A lone lysine stands out among the acidic side chains and hydrophobic patches of this site on a STAS-like domain-containing protein from Weeksellaceae. The starting design was a 69-residue minibinder that laid two helices across that surface.

Target sequence: MKINILDIINSNLATNIEDGINVFNAIKEINPDSLILSFEGIKRISTAFLNESIGQYALIYNNVNTNNFVFPEDKPMFKFKVEDIIENALLGDQYDELVDNMIVSL

Starting binder: MTKEEKAELLFILQTLRYVFLRLIRRLRDFLRSPGGENPEGRRAAYEAIRAINPAEEVVDDLFEEVRAL

The two are predicted to dock like this:
């Protein structure tokens, strides 16, 4: 099932919590193997948006990945940000330890 | 810029991206806690998220720019 974020939030700016919740509610019942989530037409994404949408989705399902997601070719950072969000959800407290180790290395 | 200098700058920028992710998550957790029911605490947390969003955007742009050098 293909879900277009642009159609759900009626904006090309995916940057706020409420829009993230709306996307989550649209995808929460779709199995990760069946979901095609599309970022086409989106100009910007934020961590606040992604946490409430894909982050919450990844907490429900253990097998979430970006293989079935569609990203604009001119927005290479979108895939990186989504992958970071999924990793954060899966790691939980271990993600905080990763960040602490990076800061100490500075 | 040397290869070593580029790697150092990318590491700093990547660390910032991960710090922003952690802080936004912590602010969301606060908003969902009893502290987030206090109107002043709630407003401050939303304002903090709003303040981080543009900084996050700049760091993402810089990371991509430096990565391409």
């Amino acid at each position: 099932m293909k879900i277009n974020i642009l159609d759900i939030i009626n904006s090309n700016l995916a940057t706020n919590i409420e829009d993230g919740i709306n996307v989550f509610n649209a995808i929460k019942e779709i199995n990760p193997d069946s979901l095609i989530l599309s970022f086409e037409g989106i100009k910007r994404i934020s961590t606040a948006f992604l946490n409430e949408s894909i982050g919450q989705y990844a907490l429900i399902y253990n097998n979430v990945n970006t293989n079935n997601f569609v990203f604009p070719e001119d927005k290479p950072m979108f895939k990186f940000k989504v992958e970071d969000i999924i990793e954060n959800a899966l790691l939980g407290d271990q993600y905080d330890e990763l960040v602490d180790n990076m800061i100490v290395s500075l | 810029m040397t290869k070593e200098e580029k790697a150092e700058l990318l590491f700093i920028l990547q660390t910032l991206r991960y710090v922003f992710l952690r802080l936004i998550r912590r602010l969301r957790d606060f908003l969902r806690s009893p502290g987030g029911e206090n109107p002043e605490g709630r407003r401050a947390a939303y304002e903090a998220i709003r303040a981080i969003n543009p900084a996050e955007e700049v760091v993402d742009d810089l990371f991509e720019e430096v990565r391409a050098l």

All structures and binding outcomes here were predicted, and none was measured. Each round mutated the best binder so far, called the parent.

## Round 1: Positions 18, 31 and 53

Y18F + L31I + N53K made the modelled interaction much weaker, leaving no reliable pose. The binder's Tyr18 had hydrogen-bonded to target Asp84, and its Asn53 to the backbone of target Thr15, while Leu31 had no lasting contact. Phenylalanine lacks the hydroxyl and lysine is longer than asparagine, so either bond may have suffered.

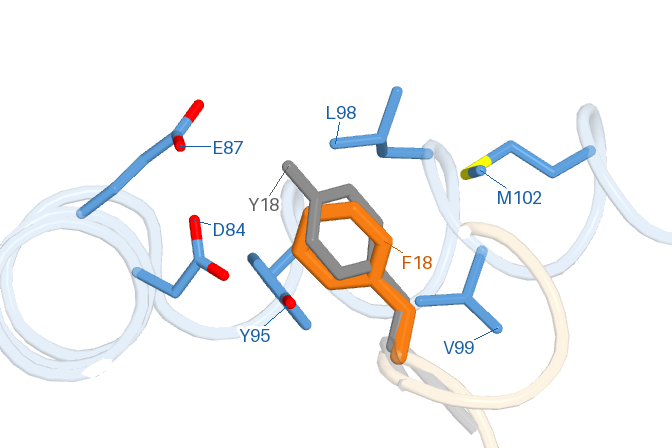
Y18F overlaid on the parent's pose near target Asp84 and Tyr95, with the old side chain gray, the new one orange and target residues blue. Here and below, any dashes link polar atoms that lie close in one sampled model; only those that persist from model to model count as bonds in the text.

## Round 2: Two histidines

R32H + E56H was disfavored by the calculation. The parent's Arg32 formed a salt bridge with target Glu52. Its Glu56 paired with target Lys81, the lone lysine, and hydrogen-bonded to both the backbone and side chain of target Thr47. Mostly neutral histidine would replace either charge poorly, which may explain why no dependable pose emerged.

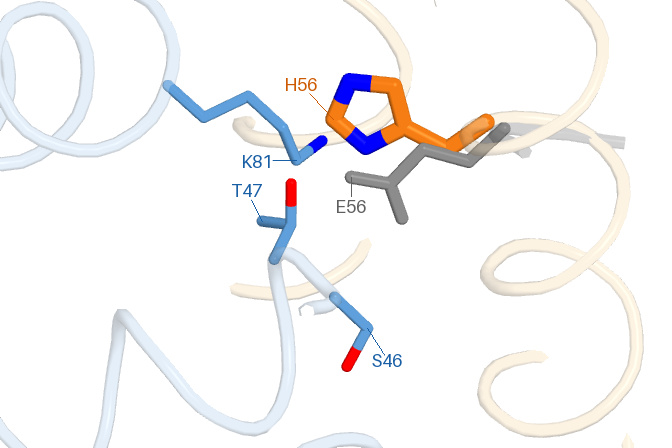
E56H overlaid on the parent's pose beside target Ser46, Thr47 and Lys81.

## Round 3: Tryptophan at 60

D60W alone left the binder less likely to bind, by the model. Its Asp60 had rested against target Met77 and formed a salt bridge with target Lys81. The variant could not be placed with confidence, probably because tryptophan removed that charge, added too much bulk, or both.

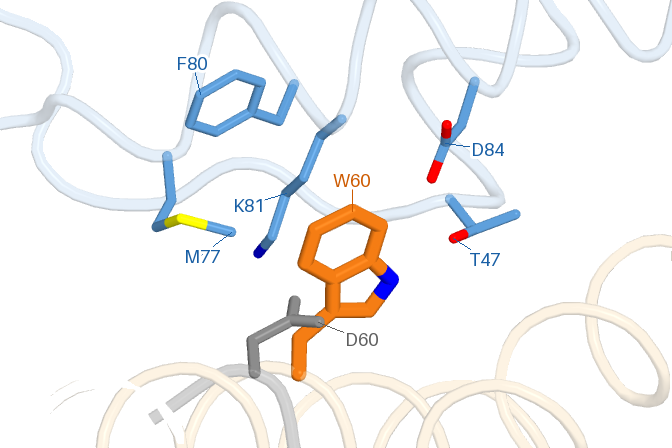
D60W with target Thr47, Met77, Phe80, Lys81 and Asp84.

## Round 4: Neighbors on the first helix

I24E + R25Y brought a large predicted loss and no trustworthy pose. The binder's Ile24 had covered target Thr47 and Ala48, a likely awkward place to bury a carboxylate. Its Arg25 had paired with target Asp96, a salt bridge that tyrosine cannot form. Either change could have been responsible.

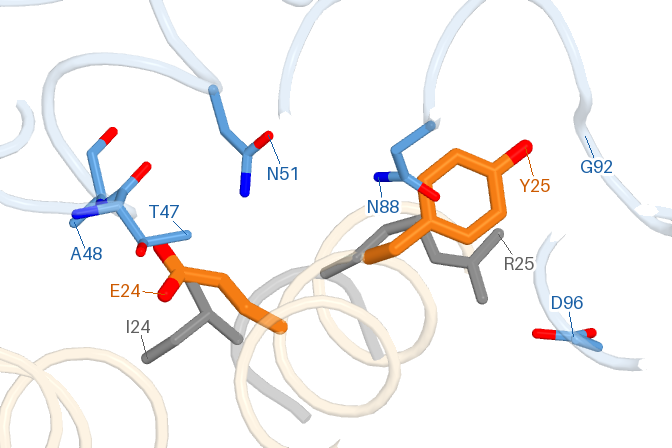
I24E and R25Y with target Thr47, Ala48, Asn51 and Asp96.

## Round 5: Positions 32 and 56

With R32D + E56N, the modelled interaction got far weaker and the pose became uncertain. Aspartate put a negative charge where the binder had met target Glu52 with a positive one. Asparagine, shorter than glutamate and neutral, was probably unable to serve both target Thr47 and Lys81.

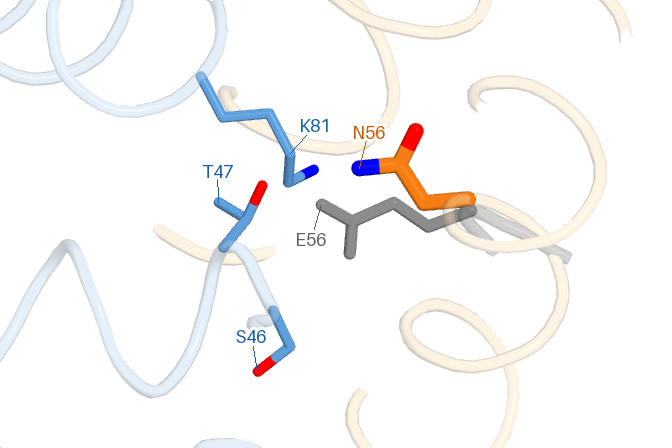
E56N overlaid on the parent's pose near target Thr47 and Lys81.

## Round 6: Along the second helix

The calculation strongly disfavored Y46R + N53V and found no convincing placement. The binder's Tyr46 had leaned on target Ile17, a hydrophobic partner less suited to arginine. At binder position 53, valine's side chain could not preserve the hydrogen bond to the backbone of target Thr15.

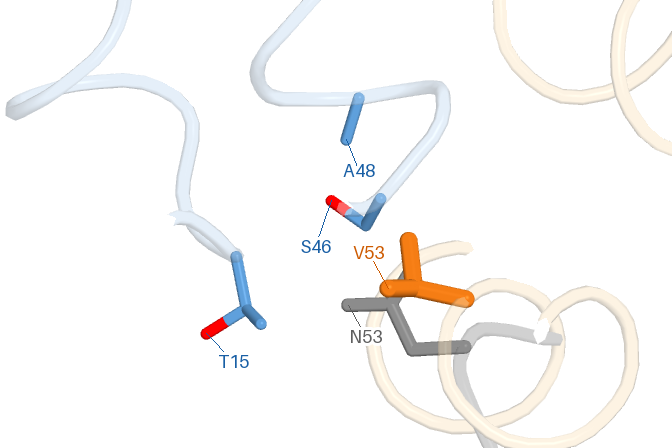
N53V overlaid on the parent's pose with target Thr15, Ser46 and Ala48.

## Round 7: Two glutamates

E8R + E57Q brought a large predicted gain and became the parent. The binder's Gln57 still lay against target Arg44, but exchanged the old salt bridge for a hydrogen bond to the backbone of target Ile45. Position 8 had no persistent contact before or after. New hydrogen bonds also ran from the binder's first helix to target Asn51, Tyr95 and Asp96.

Both mutations made the binder more positive, which may suit this acidic surface, but their contributions were not separated.

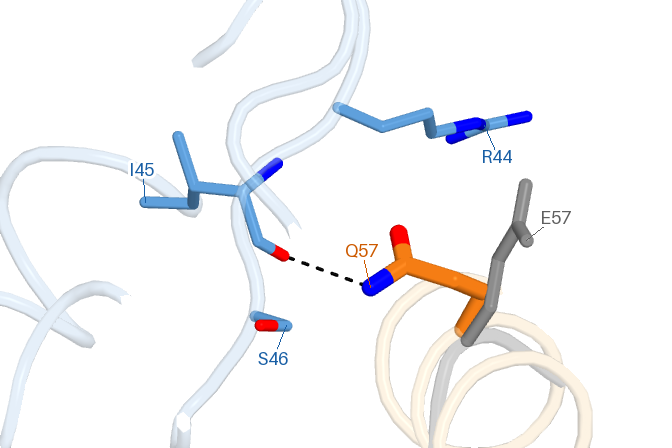
E57Q beside target Arg44, Ile45 and Ser46.

## Round 8: Conservative swaps

R22K + I24V left the modelled interaction about unchanged, and the parent stayed. The binder's Lys22 kept the salt bridge to target Asp100 but lost arginine's salt bridge and backbone hydrogen bond with target Asp96, which binder Arg25 now engaged. Val24 touched target Thr47 as well as Ala48. Keeping one position positive and the other hydrophobic seemed sufficient.

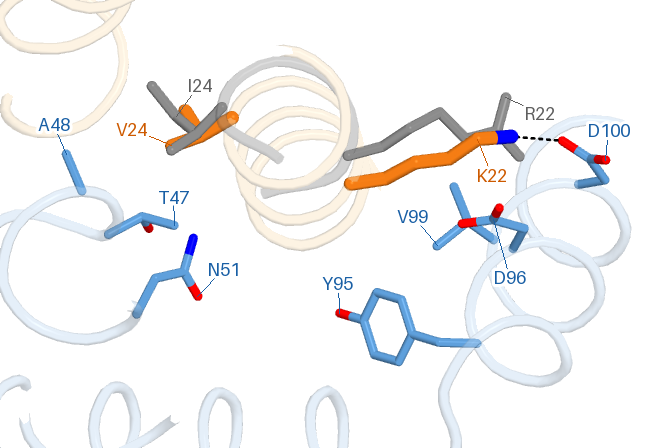
R22K and I24V with target Thr47, Ala48, Asp96 and Asp100.

## Round 9: Positions 18, 49 and 64

Y18K + I49V + E64K made the binder more likely to bind, by the model, and all three were carried forward. The binder's Tyr18 had nestled among target Asn88, Tyr95, Leu98 and Met102. Lys18 lay along target Tyr95, Val99 and Met102 while forming salt bridges with Asp84 and Glu87. Lysine's hydrocarbon stem and charged tip plausibly suit a hydrophobic patch with an acidic rim.

Binder Val49 settled against target Ile17, which isoleucine had only grazed, and position 64 remained against target Pro76 and Met77. No single mutation could claim the gain.

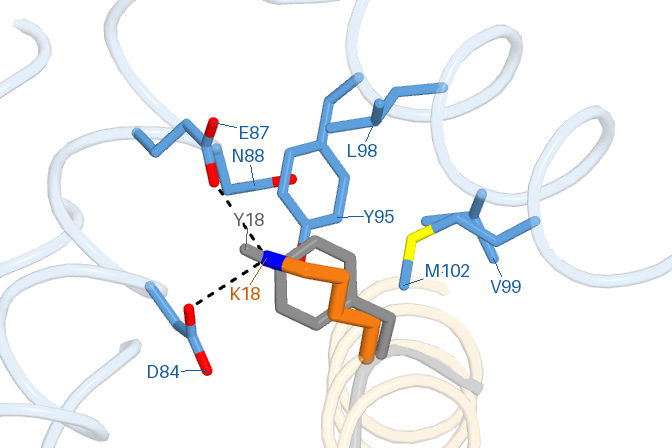
Y18K among target Asp84, Glu87, Tyr95, Val99 and Met102.

## Round 10: Two arginines

R25E + R28H was a predicted loss. The binder's Glu25 kept a hydrogen bond to target Asn88, but faced target Asp96 with a like charge where arginine had made a salt bridge. His28 hydrogen-bonded to target Asn51 and Glu52, giving up arginine's salt bridge to Glu52 and hydrogen bond to Gln56. The new contacts apparently did not make up for the poorer charge match.

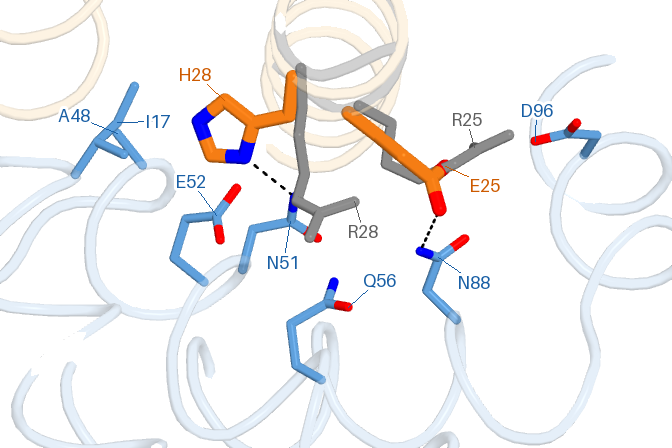
R25E and R28H with target Asn51, Glu52, Gln56, Asn88 and Asp96.

## Round 11: Positions 14, 18 and 22

Q14M + K18D + R22Q greatly weakened the modelled interaction, and no reliable pose remained. The binder's Gln14 had touched target Met102. Aspartate at 18 would be expected to repel target Asp84 and Glu87, while glutamine at 22 could not keep the salt bridges to target Asp96 and Asp100. Those charge changes seem the likelier causes.

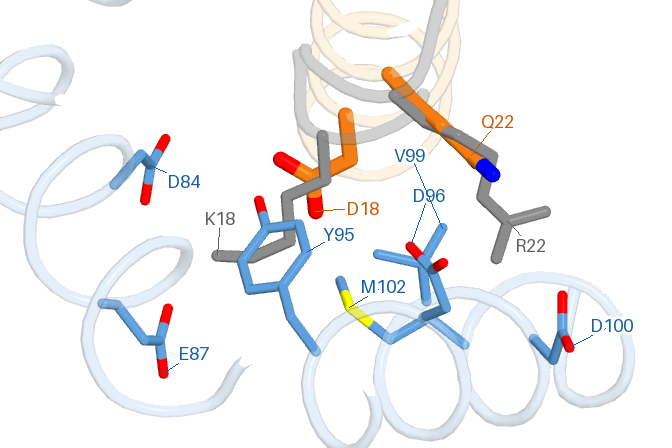
K18D and R22Q overlaid on the parent's pose near target Asp84, Glu87, Asp96 and Asp100.

## Round 12: Acids to amides

By the model, E56N + D60Q was far less likely to bind. The binder's Glu56 and Asp60 had both paired with target Lys81, and amides can hydrogen-bond but offer no countercharge. The variant had no dependable pose, consistent with the lysine needing acidic partners.

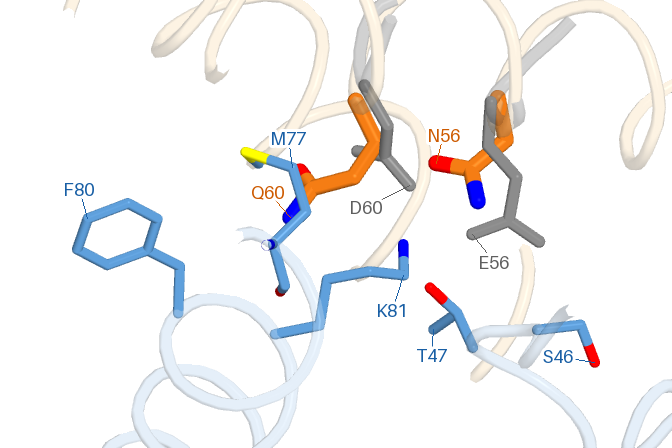
E56N and D60Q overlaid on the parent's pose around target Thr47, Met77 and Lys81.

## Round 13: A helical proline

P54E was favored by the calculation and became the parent. Neither residue made a lasting target contact. Elsewhere, binder Leu21 gained contact with target Asn51, while binder Arg17 lost its salt bridge to target Asp84. The contacts do not explain the gain. Proline cannot donate a backbone hydrogen bond, so replacing it may have steadied the second helix.

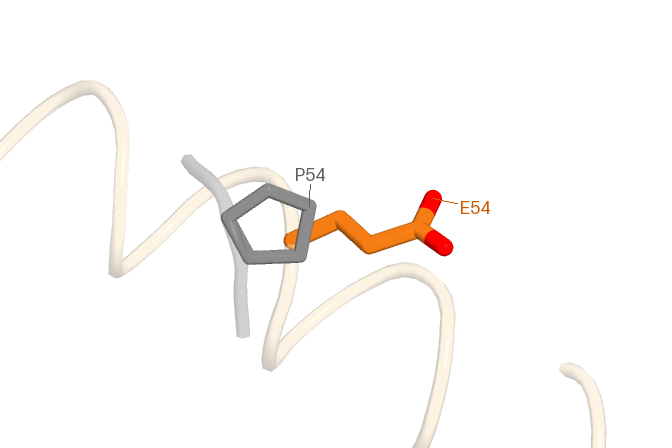
P54E, with no target residue close enough to be drawn.

## Round 14: Positions 31, 53 and 56

L31I + N53L + E56P produced a large predicted loss and an uncertain pose. The binder's Leu31 had only brushed target Ile17. Leucine at 53 removed the amide that bonded to target Thr15, and proline at 56 removed the carboxylate serving target Thr47 and Lys81. The proline may also have distorted the helix.

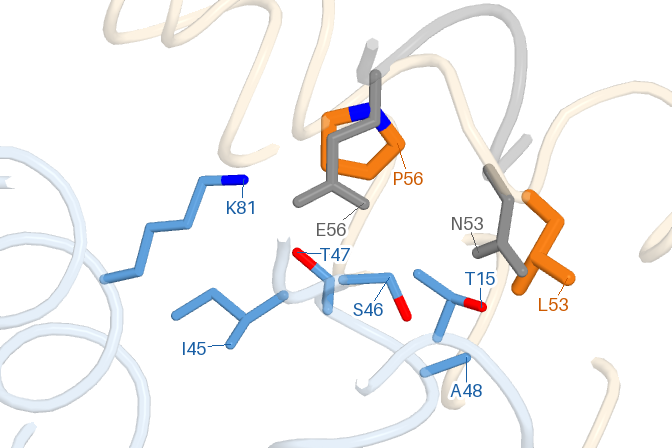
E56P and N53L overlaid on the parent's pose near target Thr15, Thr47 and Lys81.

## Round 15: Three methionines

The modelled interaction got much weaker with T15M + K18M + R67M. The binder's Met15 touched target Met102, Ile103 and Leu106, as threonine had, and position 67 lost only glancing contacts. Met18 kept hydrophobic contact around target Tyr95 but gave up the salt bridges to Asp84 and Glu87. That suggests lysine's charged tip mattered, though the bulkier residue at 15 may also have contributed.

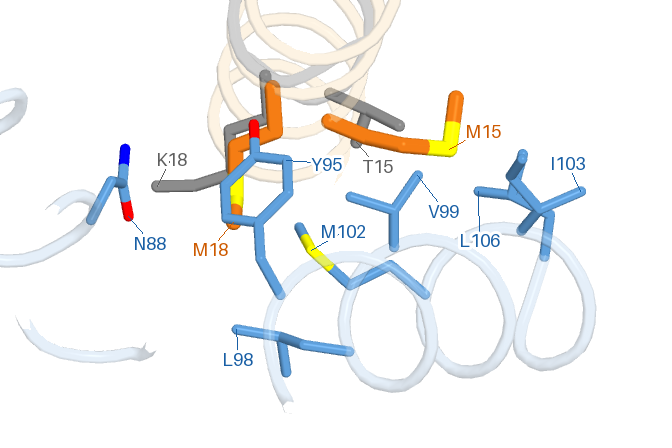
K18M and T15M with target Tyr95, Val99, Met102, Ile103 and Leu106.

## Round 16: Positions 25, 31 and 60

R25I + L31V + D60E was strongly disfavored by the calculation. The binder's Glu60 preserved the salt bridge to target Lys81, and Val31 lost just a faint contact with target Ile17. Ile25 abandoned the salt bridge to target Asp96 and scarcely reached Asn51 and Asn88. This was the most obvious suspect, even though binder Arg26 took over the pairing with Asp96.

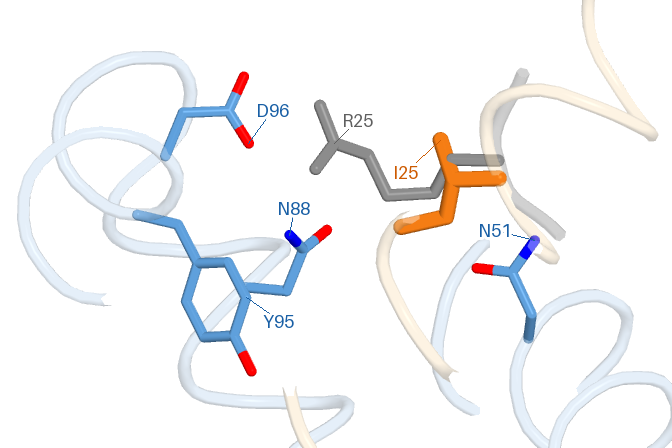
R25I with target Asn51, Asn88, Tyr95 and Asp96.

## Round 17: Positions 3, 57 and 67

K3P + Q57E + R67M gave no clear predicted gain or loss, so the parent stayed. The binder's Glu57 restored the salt bridge to target Arg44, while Pro3 and Met67 made no lasting contacts. Since glutamate could return at no evident cost, round 7's gain may have owed more to Arg8, although the backgrounds differed.

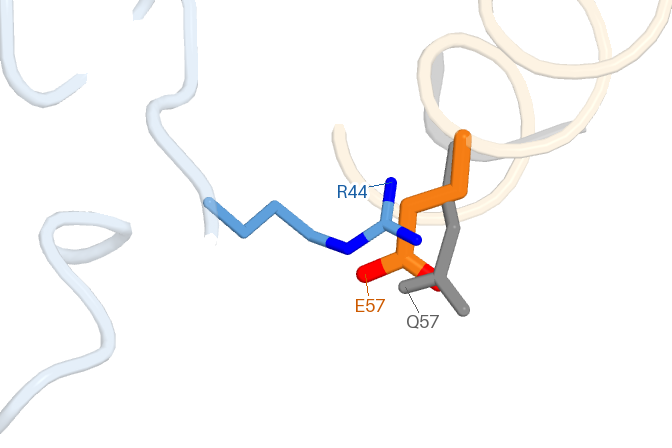
Q57E beside target Arg44.

## What this target wants

The best design came from round 13 and carried E8R + Y18K + I49V + P54E + E57Q + E64K. It had a confidently modelled interface and was far more likely to bind than the start, by the model.

Final binder: MTKEEKARLLFILQTLRKVFLRLIRRLRDFLRSPGGENPEGRRAAYEAVRAINEAEQVVDDLFKEVRAL

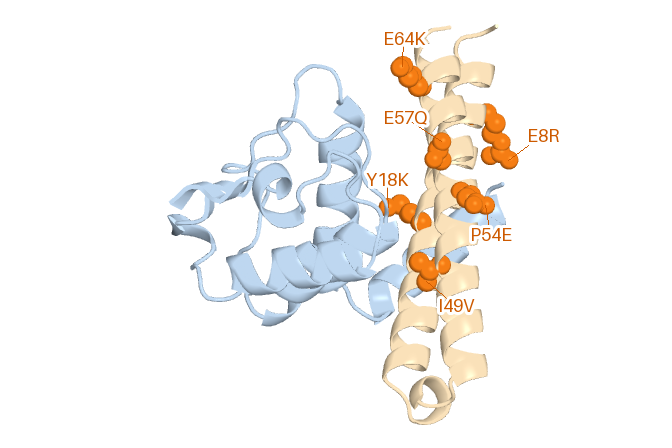
The final complex, with the target pale blue, the binder pale orange and side chains that differ from the start as orange spheres.

On the binder's first helix, the predictions favor long, positive side chains: Lys18 for target Asp84 and Glu87, arginine or lysine at 22 for Asp100, Arg25 for Asp96, and Arg28 for Glu52. Alongside them, binder Phe11, Thr15 and Val19 cover the target's hydrophobic stretch from Met102 to Leu106, while Leu21 and a small branched residue at 24 sit against target Thr47.

On the second helix, they favor Glu56 and Asp60 around target Lys81, Asn53 for the backbone of target Thr15, and Tyr46 and Val49 against target Ile17. Position 57 appears to accept glutamine or glutamate, and position 54 did better with glutamate than proline.

The calculations argue against acids facing the target's carboxylates, hydrophobic replacements for Lys18, Arg25 or Asn53, and neutral residues at 56 or 60. Most of these preferences are inferred from combined mutations, with only D60W and P54E tested alone.